A binder for this site has to cover the small and aliphatic side chains of a β-sheet surface, satisfy the backbone hydrogen-bonding groups along a strand edge, and accommodate the charged residues nearby. The target is a Planctomycetaceae protein annotated as pyrrolo-quinoline quinone, possibly a single domain of it, and the binder is a 91-residue minibinder. Every structure and outcome described here is computed, and none rests on a binding measurement.

Target sequence: MEGTGCWGPENSLIRSFKIYDPLPNKGAIQIQRCDMPTGRVLWTRKITALVTSMTMINNNALAYGLTDGTLGVLDVLNGTVLFEECLAVDGISTIPTALAANGSQLAIGTIDGRLILGNLEM

Starting design: MDEEIEKELQKVLDKLKKSKEEYDKKKYYKYAEELKKIVFKAFKEAKENGTKFNFKFFEELGKKRGFKVLKAKGPGITLEIIIKGPLFKKN

Folding the sequences together gives this model.
């Protein structure tokens, strides 16, 4: 699974893309969950920038990093954003470029070479 | 945690500390990437084994070498920032 997509629960695919001409939402950037057998869109979530990385958390949440420095988590079943923050460490902003999860544990690699570890309270 | 991974973590953190002290930007980023790969490998192995990554052990290794641990909390989600070096700027 590439950094802009991952397998979701119940035979679904989660991916990110930007809307191009001639669609009505030209320029919008989205994360979308689709049922793989049918191709049916289960939900779509508008986001503020391109995805650098995403990873599943416990089959019920998705962590994602954006090129604008956002670290986000959304509920994978309905696409509701649970948390989004501009990633800054010691007052210096950075961009998440790699994510790994193990249960509630999250590891974040950044564009400036830092490593951030944390626990999600879910 | 696997004993080999623990040894890899100690070695790379020592190299990272040394490159920081020497203001060697190129080596610092090289070892930072190695550290990330080892930690991601450890997360993958812990997931496969149904265990957790040992944050306390990793935190202790980092603190011994002068790396800071920072914590942040949000509604229902707590992020901990465990590894941060000083600003690398002495051009």
């Amino acid at each position: 699974m590439e950094g802009t997509g991952c397998w979701g629960p119940e035979n679904s695919l989660i991916r990110s893309f930007k809307i191009y001409d001639p669609l009505p939402n030209k320029g919008a950037i989205q994360i979308q969950r689709c049922d793989m057998p049918t191709g049916r869109v289960l939900w779509t979530r508008k986001i503020t920038a391109l995805v650098t990385s995403m990873t599943m958390i416990n089959n019920n949440a998705l962590a994602y990093g954006l090129t604008d420095g956002t670290l986000g988590v959304l509920d994978v079943l309905n696409g509701t954003v649970l948390f989004e923050e501009c990633l800054a460490v010691d007052g210096i902003s950075t961009i998440p470029t790699a994510l790994a999860a193990n249960g509630s544990q999250l590891a974040i690699g950044t564009i400036d070479g830092r490593l951030i570890l944390g626990n999600l309270e879910m | 945690m696997d004993e080999e991974i623990e040894k890899e973590l100690q070695k790379v953190l020592d190299k990272l500390k040394k490159s920081k002290e020497e203001y060697d930007k190129k080596k610092y980023y090289k070892y930072a990437e190695e550290l990330k790969k080892i930690v991601f490998k450890a997360f993958k192995e812990a997931k496969e084994n149904g265990t957790k990554f040992n944050f306390k052990f990793f935190e202790e290794l980092g603190k011994k070498r002068g790396f800071k641990v920072l914590k942040a909390k949000g509604p229902g989600i707590t992020l901990e920032i465990i590894i941060k070096g000083p600003l690398f700027k002495k051009n």

In the starting design, the binder's second and third helices lie against the target's sheet, while its second strand pairs with the target's backbone from Leu115 to Glu121. Each mutant is made from the best design so far and compared with it.

The first mutant changes phenylalanine 43 to alanine in the binder's second helix, where the ring covers the target's Ala100 to Asn102, Gln105 to Ala107, and Leu117. It is a much poorer predicted binder, and no reliable complex is obtained. A methyl group probably cannot fill the space that these mostly small target residues leave for a ring.

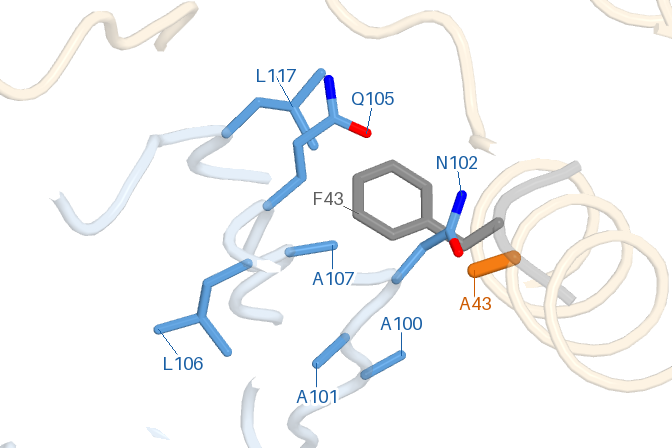
Phenylalanine 43 to alanine near target Ala100, Ala107 and Leu117, with the old side chain gray, the new one orange and the target's residues blue. Each close-up shows one of several predicted models, with close polar atoms joined by dashes; some don't hold up in repeat predictions, and the text doesn't count them.

Next, phenylalanine 43 to methionine alters the same ring, together with leucine 87 to phenylalanine at a binder loop position with no lasting target contact. The pair gives a poorer predicted binder. Met43 keeps much of the patch but misses target Ala100 and Leu117, and Phe87 stays clear of the target. Binder Ile81 and Ile83 also lose their backbone hydrogen bonds. Thinner coverage at 43 is a plausible cause, although the edits are not separated.

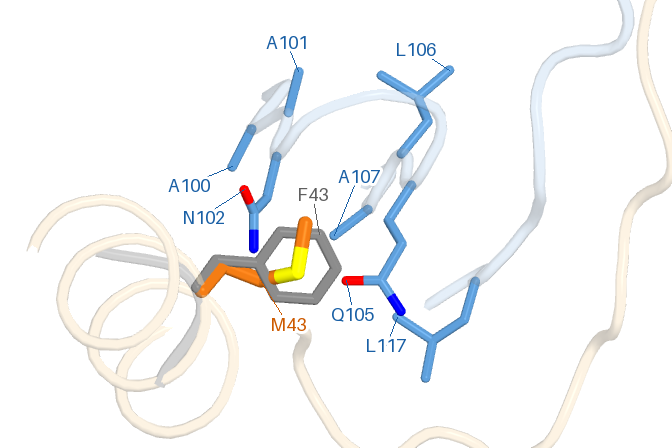
Phenylalanine 43 to methionine beside target Ala100, Gln105, Ala107 and Leu117.

Phenylalanine 58 to threonine is combined with leucine 79 to alanine. Phe58, in the binder's third helix, rests on target Leu115 and Leu117, while Leu79, in the second strand, only grazes target Gly118. The result is a far poorer predicted binder with no dependable placement. Both edits remove hydrophobic bulk, so either could weaken the interface or the binder's own core.

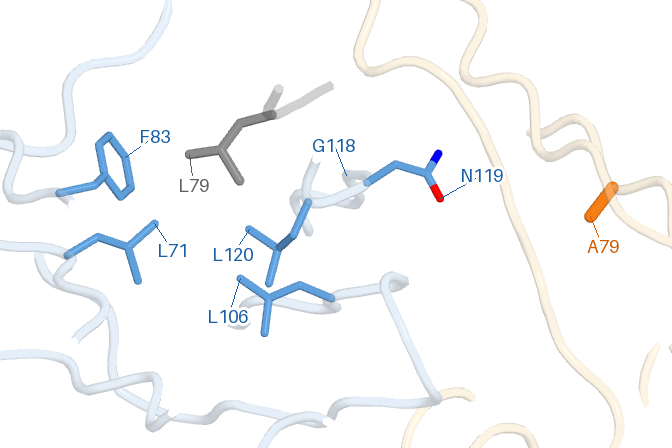
Leucine 79 to alanine, laid onto the earlier design's pose, near target Leu106, Gly118 and Leu120.

Another mutant pairs phenylalanine 58 to isoleucine with isoleucine 77 to tyrosine. Phe58 spans target Leu115 and Leu117, and Ile77, in the binder's second strand, sits against target Phe83 and Leu120. This too is a poorer predicted binder. Ile58 retains only Leu117, Tyr77 retains only Phe83, and binder Tyr29 leaves target Gly113. Each new side chain seems to fit just part of its patch.

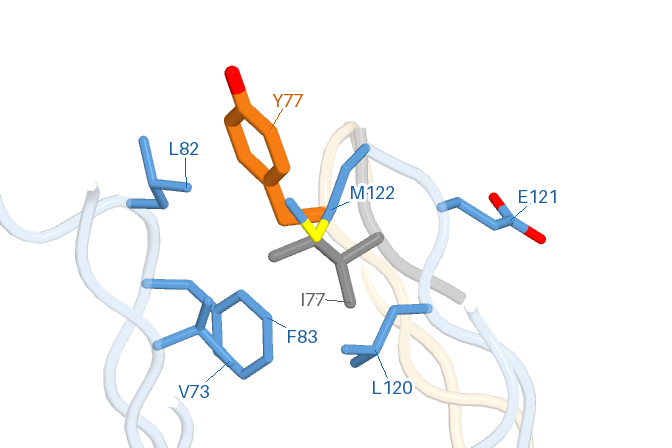
Isoleucine 77 to tyrosine beside target Phe83 and Leu120.

Phenylalanine 40 to methionine replaces a second-helix ring that lies on target Ala98, Leu99, Ala100 and Ala107. It makes a much poorer predicted binder. Met40 keeps those partners and adds Ile108, and binder Lys36 reaches target Gly109, but Tyr29 loses target Gly113 and Phe43 loses target Asn102. The helix may sit differently, though the local contacts do not explain so large a decline.

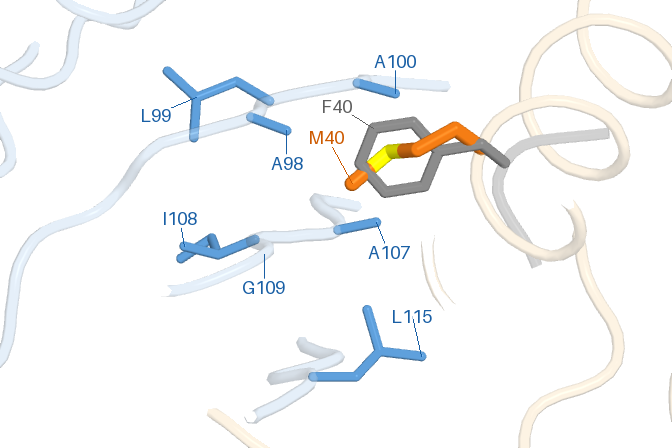
Phenylalanine 40 to methionine over target Ala98, Ala100, Ala107 and Ile108.

Phenylalanine 40 to threonine puts a small polar residue over the same alanine-rich patch. Again the mutant is a far poorer predicted binder. Thr40 merely brushes target Leu115, and binder Ile83 loses its backbone hydrogen bond to that residue. A short side chain bearing a hydroxyl is probably ill suited to this nonpolar surface.

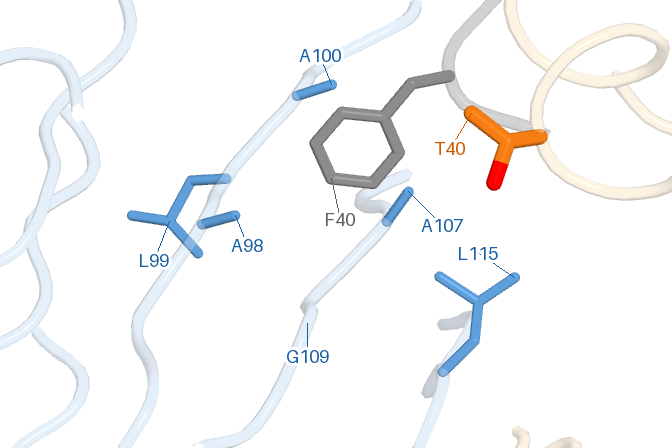
Phenylalanine 40 to threonine near target Ala98, Ala100 and Leu115.

Phenylalanine 40 to leucine, over that patch once more, comes with glutamate 80 to methionine, at a binder strand position whose backbone bonds to target Leu117. Together they yield a much poorer predicted binder. The complex is too uncertain for contacts to be read, and neither edit can be singled out.

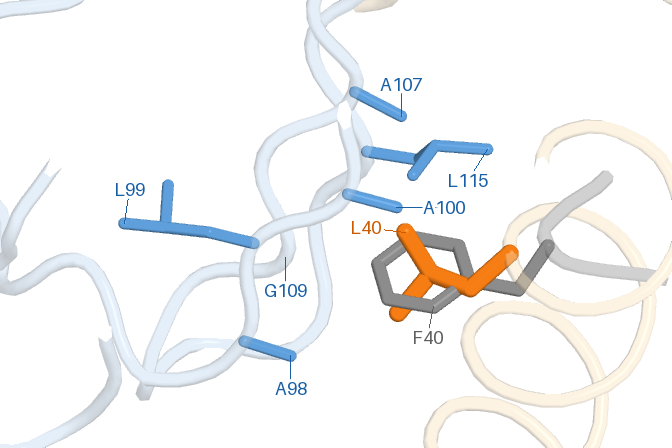
Phenylalanine 40 to leucine near target Ala98, Ala100 and Ala107.

Glycine 74 to arginine adds a side chain in the binder's first strand, where the glycine makes no persistent target contact. The mutant is a better predicted binder and becomes the best design so far. Arg74 lies against target Glu85 and hydrogen-bonds to the backbone of Ala88. Its length and positive charge likely let it reach an acidic, polar area without displacing an existing contact.

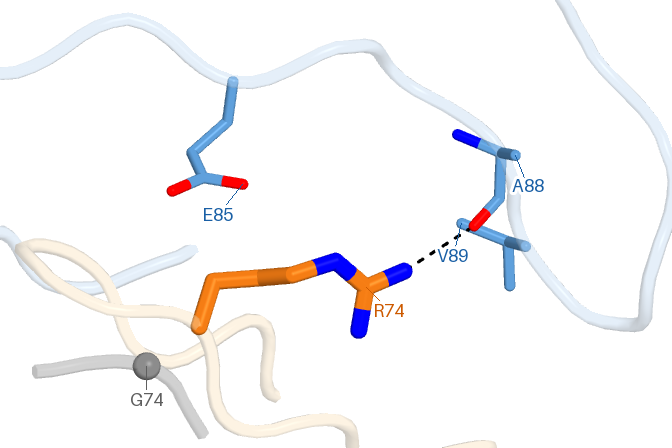
Glycine 74 to arginine, with the old binder laid onto the new pose, beside target Glu85, Ala88 and Val89.

With Arg74 carried forward, glutamate 33 to phenylalanine is joined by isoleucine 77 to methionine. Glu33, in the second helix, has no regular target partner, whereas Ile77 touches target Phe83 and Leu120. A poorer predicted binder results. Phe33 finds no partner either, and Met77 trades Phe83 for target Leu71. Arg74 gains a salt bridge to target Glu85, which apparently does not compensate for the two edits.

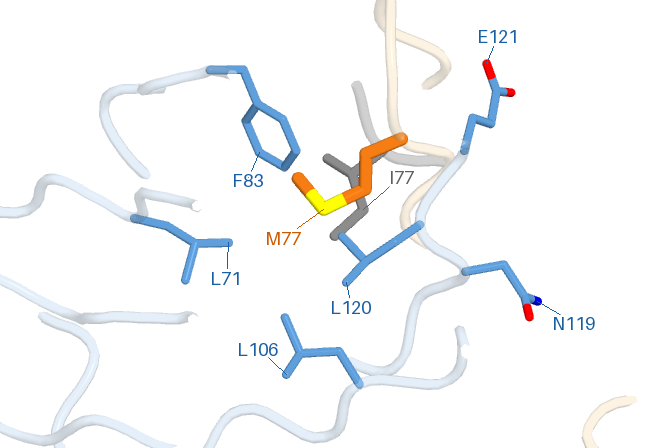
Isoleucine 77 to methionine among target Leu71, Phe83 and Leu120.

Isoleucine 83 to proline alters a residue of the binder's second strand whose backbone bonds to target Leu115. This is a poorer predicted binder. Pro83 makes no stable target contact, and Phe58 also comes away from Leu115. Proline lacks an amide hydrogen and restricts the backbone, which probably disrupts this end of the strand pairing.

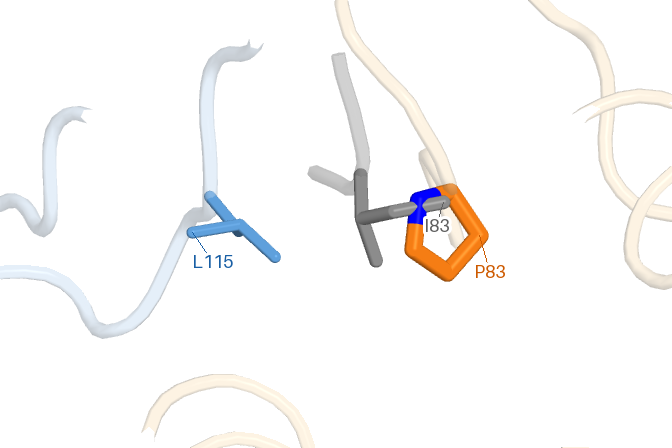
Isoleucine 83 to proline beside target Leu115.

Glutamate 33 to phenylalanine, at the helix position without a target partner, is now paired with glycine 76 to lysine, in a binder loop whose backbone bonds to target Glu121. The mutant is neither a better nor a poorer predicted binder, and the edits are not kept. Lys76 preserves the backbone bond and adds contact with target Phe83, while Phe33 remains away from the target. The edits may each matter little here, or they may offset one another.

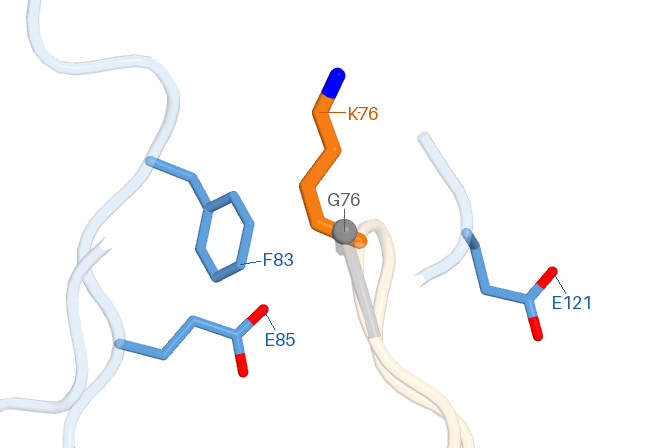
Glycine 76 to lysine near target Phe83, Glu85 and Glu121.

Isoleucine 77 to valine trims one carbon from the binder side chain that meets target Phe83 and Leu120. The shorter residue makes a poorer predicted binder. Val77 loses both partners and only skims target Asn119, while Arg74 exchanges its packing on target Glu85 for a salt bridge. Valine keeps the branching but appears to lack the reach.

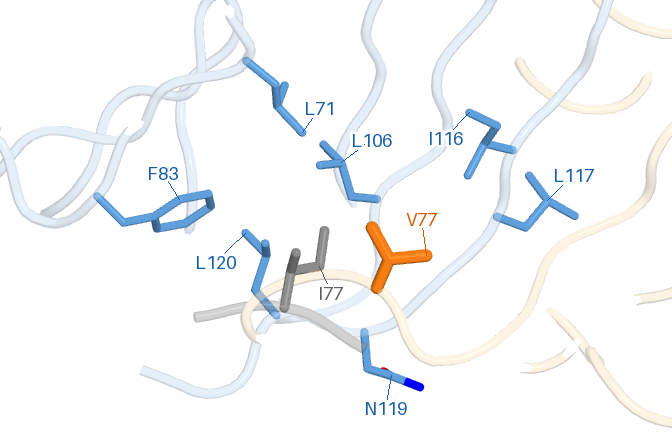
Isoleucine 77 to valine near target Phe83, Asn119 and Leu120.

Lysine 47 to phenylalanine changes a second-helix residue that leans on target Asn102, and isoleucine 77 to lysine accompanies it at the Phe83 and Leu120 patch. The combination is a far poorer predicted binder, with no trustworthy arrangement of the chains. Placing a charge among hydrophobic residues is a likely cost, but Phe47 may contribute as well.

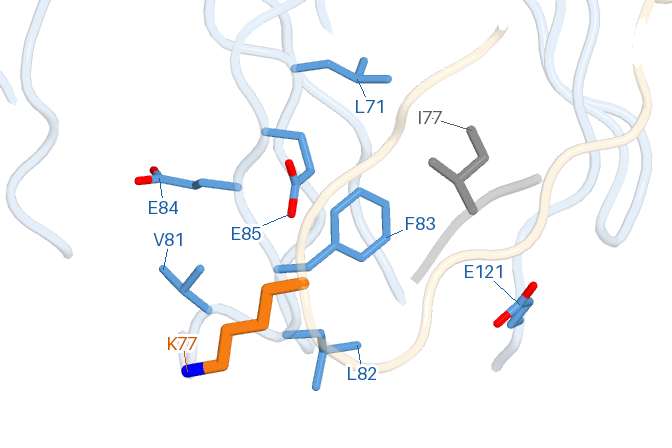
Isoleucine 77 to lysine, laid onto the earlier design's pose, near target Leu71, Phe83 and Glu85.

Phenylalanine 55 to arginine is made alongside leucine 70 to isoleucine. Phe55, in the third helix, covers target Gln105, Leu117 and Gly118, and Leu70, in the first strand, touches target Asp90. These edits give a much poorer predicted binder whose position on the target is unresolved. Replacing a ring with a charge over Leu117 is the more drastic chemical change, though its effect is not isolated.

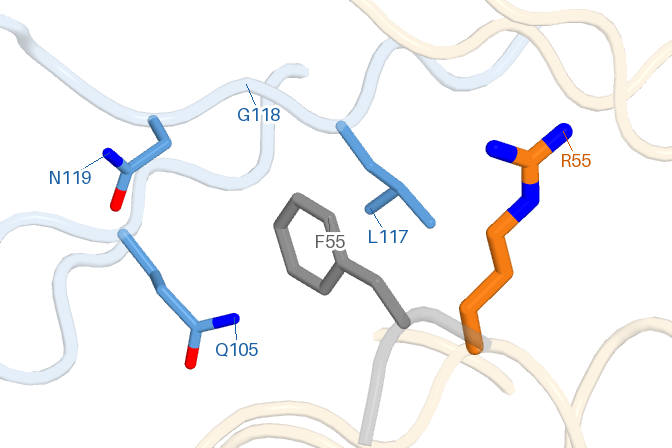
Phenylalanine 55 to arginine beside target Gln105, Leu117 and Gly118.

Phenylalanine 40 to isoleucine is combined with alanine 72 to glutamate. Phe40 covers target Ala98 to Ala100 and Ala107, while Ala72, in the first strand, has no sustained target contact. This mutant is a better predicted binder, and both edits enter the best design so far. Ile40 touches only Ala100, Glu72 hydrogen-bonds to the backbone of target Asp90, and Arg74 forms a salt bridge with target Glu85. A compact nonpolar residue at 40 may suffice alongside these polar contacts, but neither edit can take the credit alone.

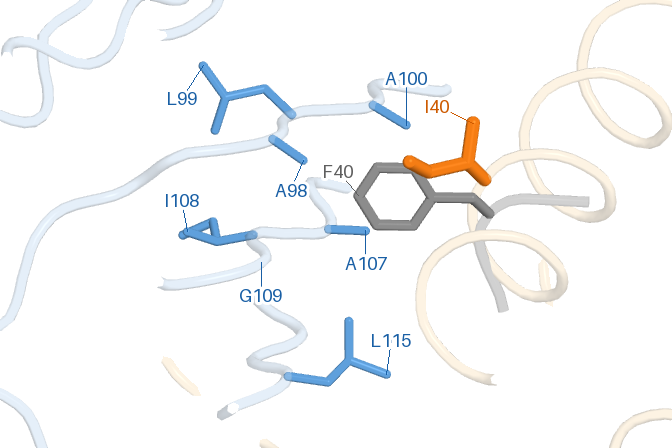
Phenylalanine 40 to isoleucine over target Ala98, Ala100 and Ala107.

Leucine 79 to isoleucine moves the branch point of a binder side chain that now rests on target Val89 and Ile116. The isomer is a poorer predicted binder. Ile79 keeps both partners, so the contacts do not account for the difference, which may lie in finer details of shape.

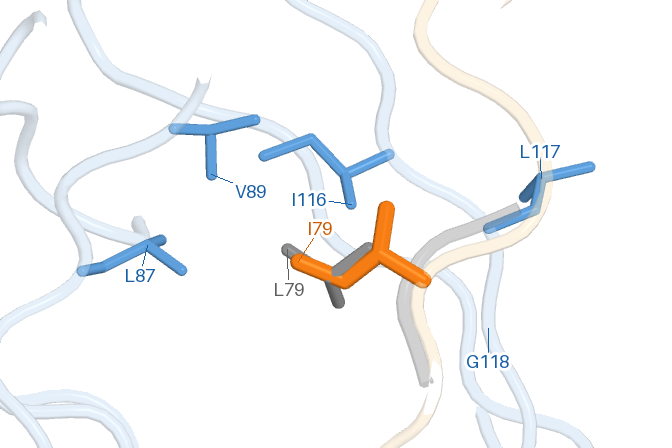
Leucine 79 to isoleucine beside target Val89 and Ile116.

Isoleucine 77 to methionine is then made alone, at the binder position touching target Phe83 and Leu120. It produces a much poorer predicted binder. Met77 again swaps Phe83 for target Leu71, and binder Lys84 loses contact with target Arg114. Together with the other edits at 77, this suggests that the site favors isoleucine's particular length and branching over hydrophobicity in general.

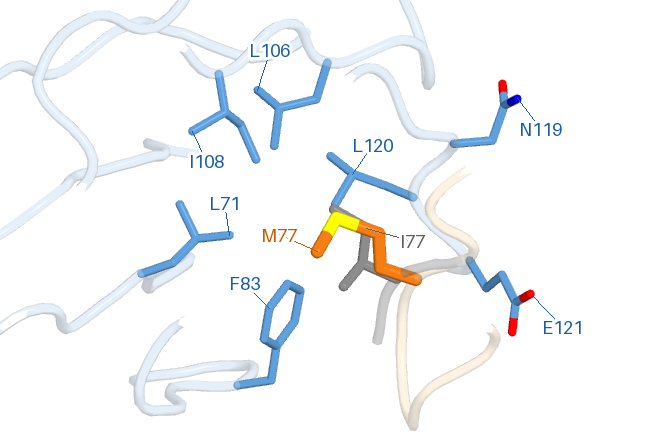
Isoleucine 77 to methionine near target Leu71, Phe83 and Leu120.

Glutamate 33 to phenylalanine is also made alone, replacing a binder residue with no consistent target contact. The mutant is a far poorer predicted binder. Phe33 scarcely reaches target Gly113, Tyr29 loses its contact there, and Lys47 gains one with target Asn102. The ring may disturb the seating of the helix, but the earlier design tolerates it alongside Lys76, so the effect appears to depend on context.

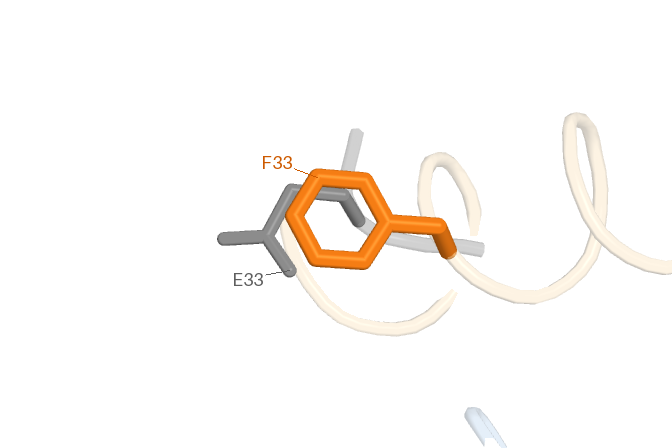
Glutamate 33 to phenylalanine, with no target residue close enough to be drawn.

The best design overall carries glycine 74 to arginine, phenylalanine 40 to isoleucine and alanine 72 to glutamate. It is a better predicted binder than the starting design, and its interface is modelled with confidence.

Final design: MDEEIEKELQKVLDKLKKSKEEYDKKKYYKYAEELKKIVIKAFKEAKENGTKFNFKFFEELGKKRGFKVLKEKRPGITLEIIIKGPLFKKN

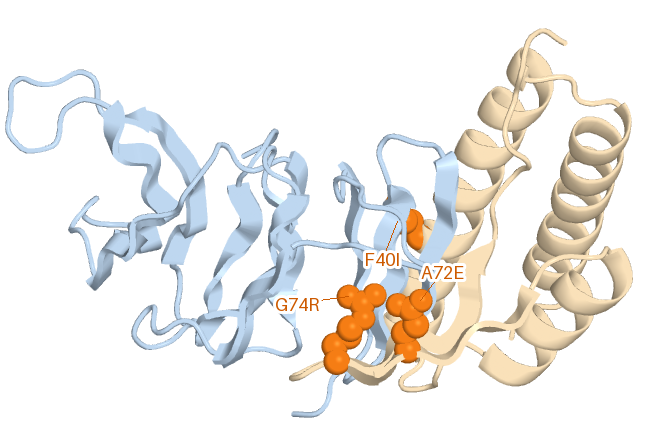
The whole final complex, with the target pale blue, the binder pale orange and the side chains that differ from the start as orange spheres.

For this target, the predictions favor a hydrophobic center flanked by polar contacts. Binder position 43 is best served by a large ring over the target's Ala100, Ala107 and Leu117. Phe55 and Phe58 also cover Leu117 and appear worth keeping, although they are only edited in pairs with other residues. Position 40 accepts phenylalanine or, with Glu72 present, isoleucine, while methionine and threonine fare badly.

Along the binder's second strand, the predictions favor intact backbone pairing with target Leu115, Leu117, Asn119 and Glu121, isoleucine at 77 to bridge target Phe83 and Leu120, and leucine at 79 against target Val89 and Ile116. In the first strand, arginine at 74 suits target Glu85 and the Ala88 backbone, and glutamate at 72 can reach the Asp90 backbone. They disfavor proline in the paired strand, loss of bulk at 43, charges on the hydrophobic patches and phenylalanine at 33 on its own.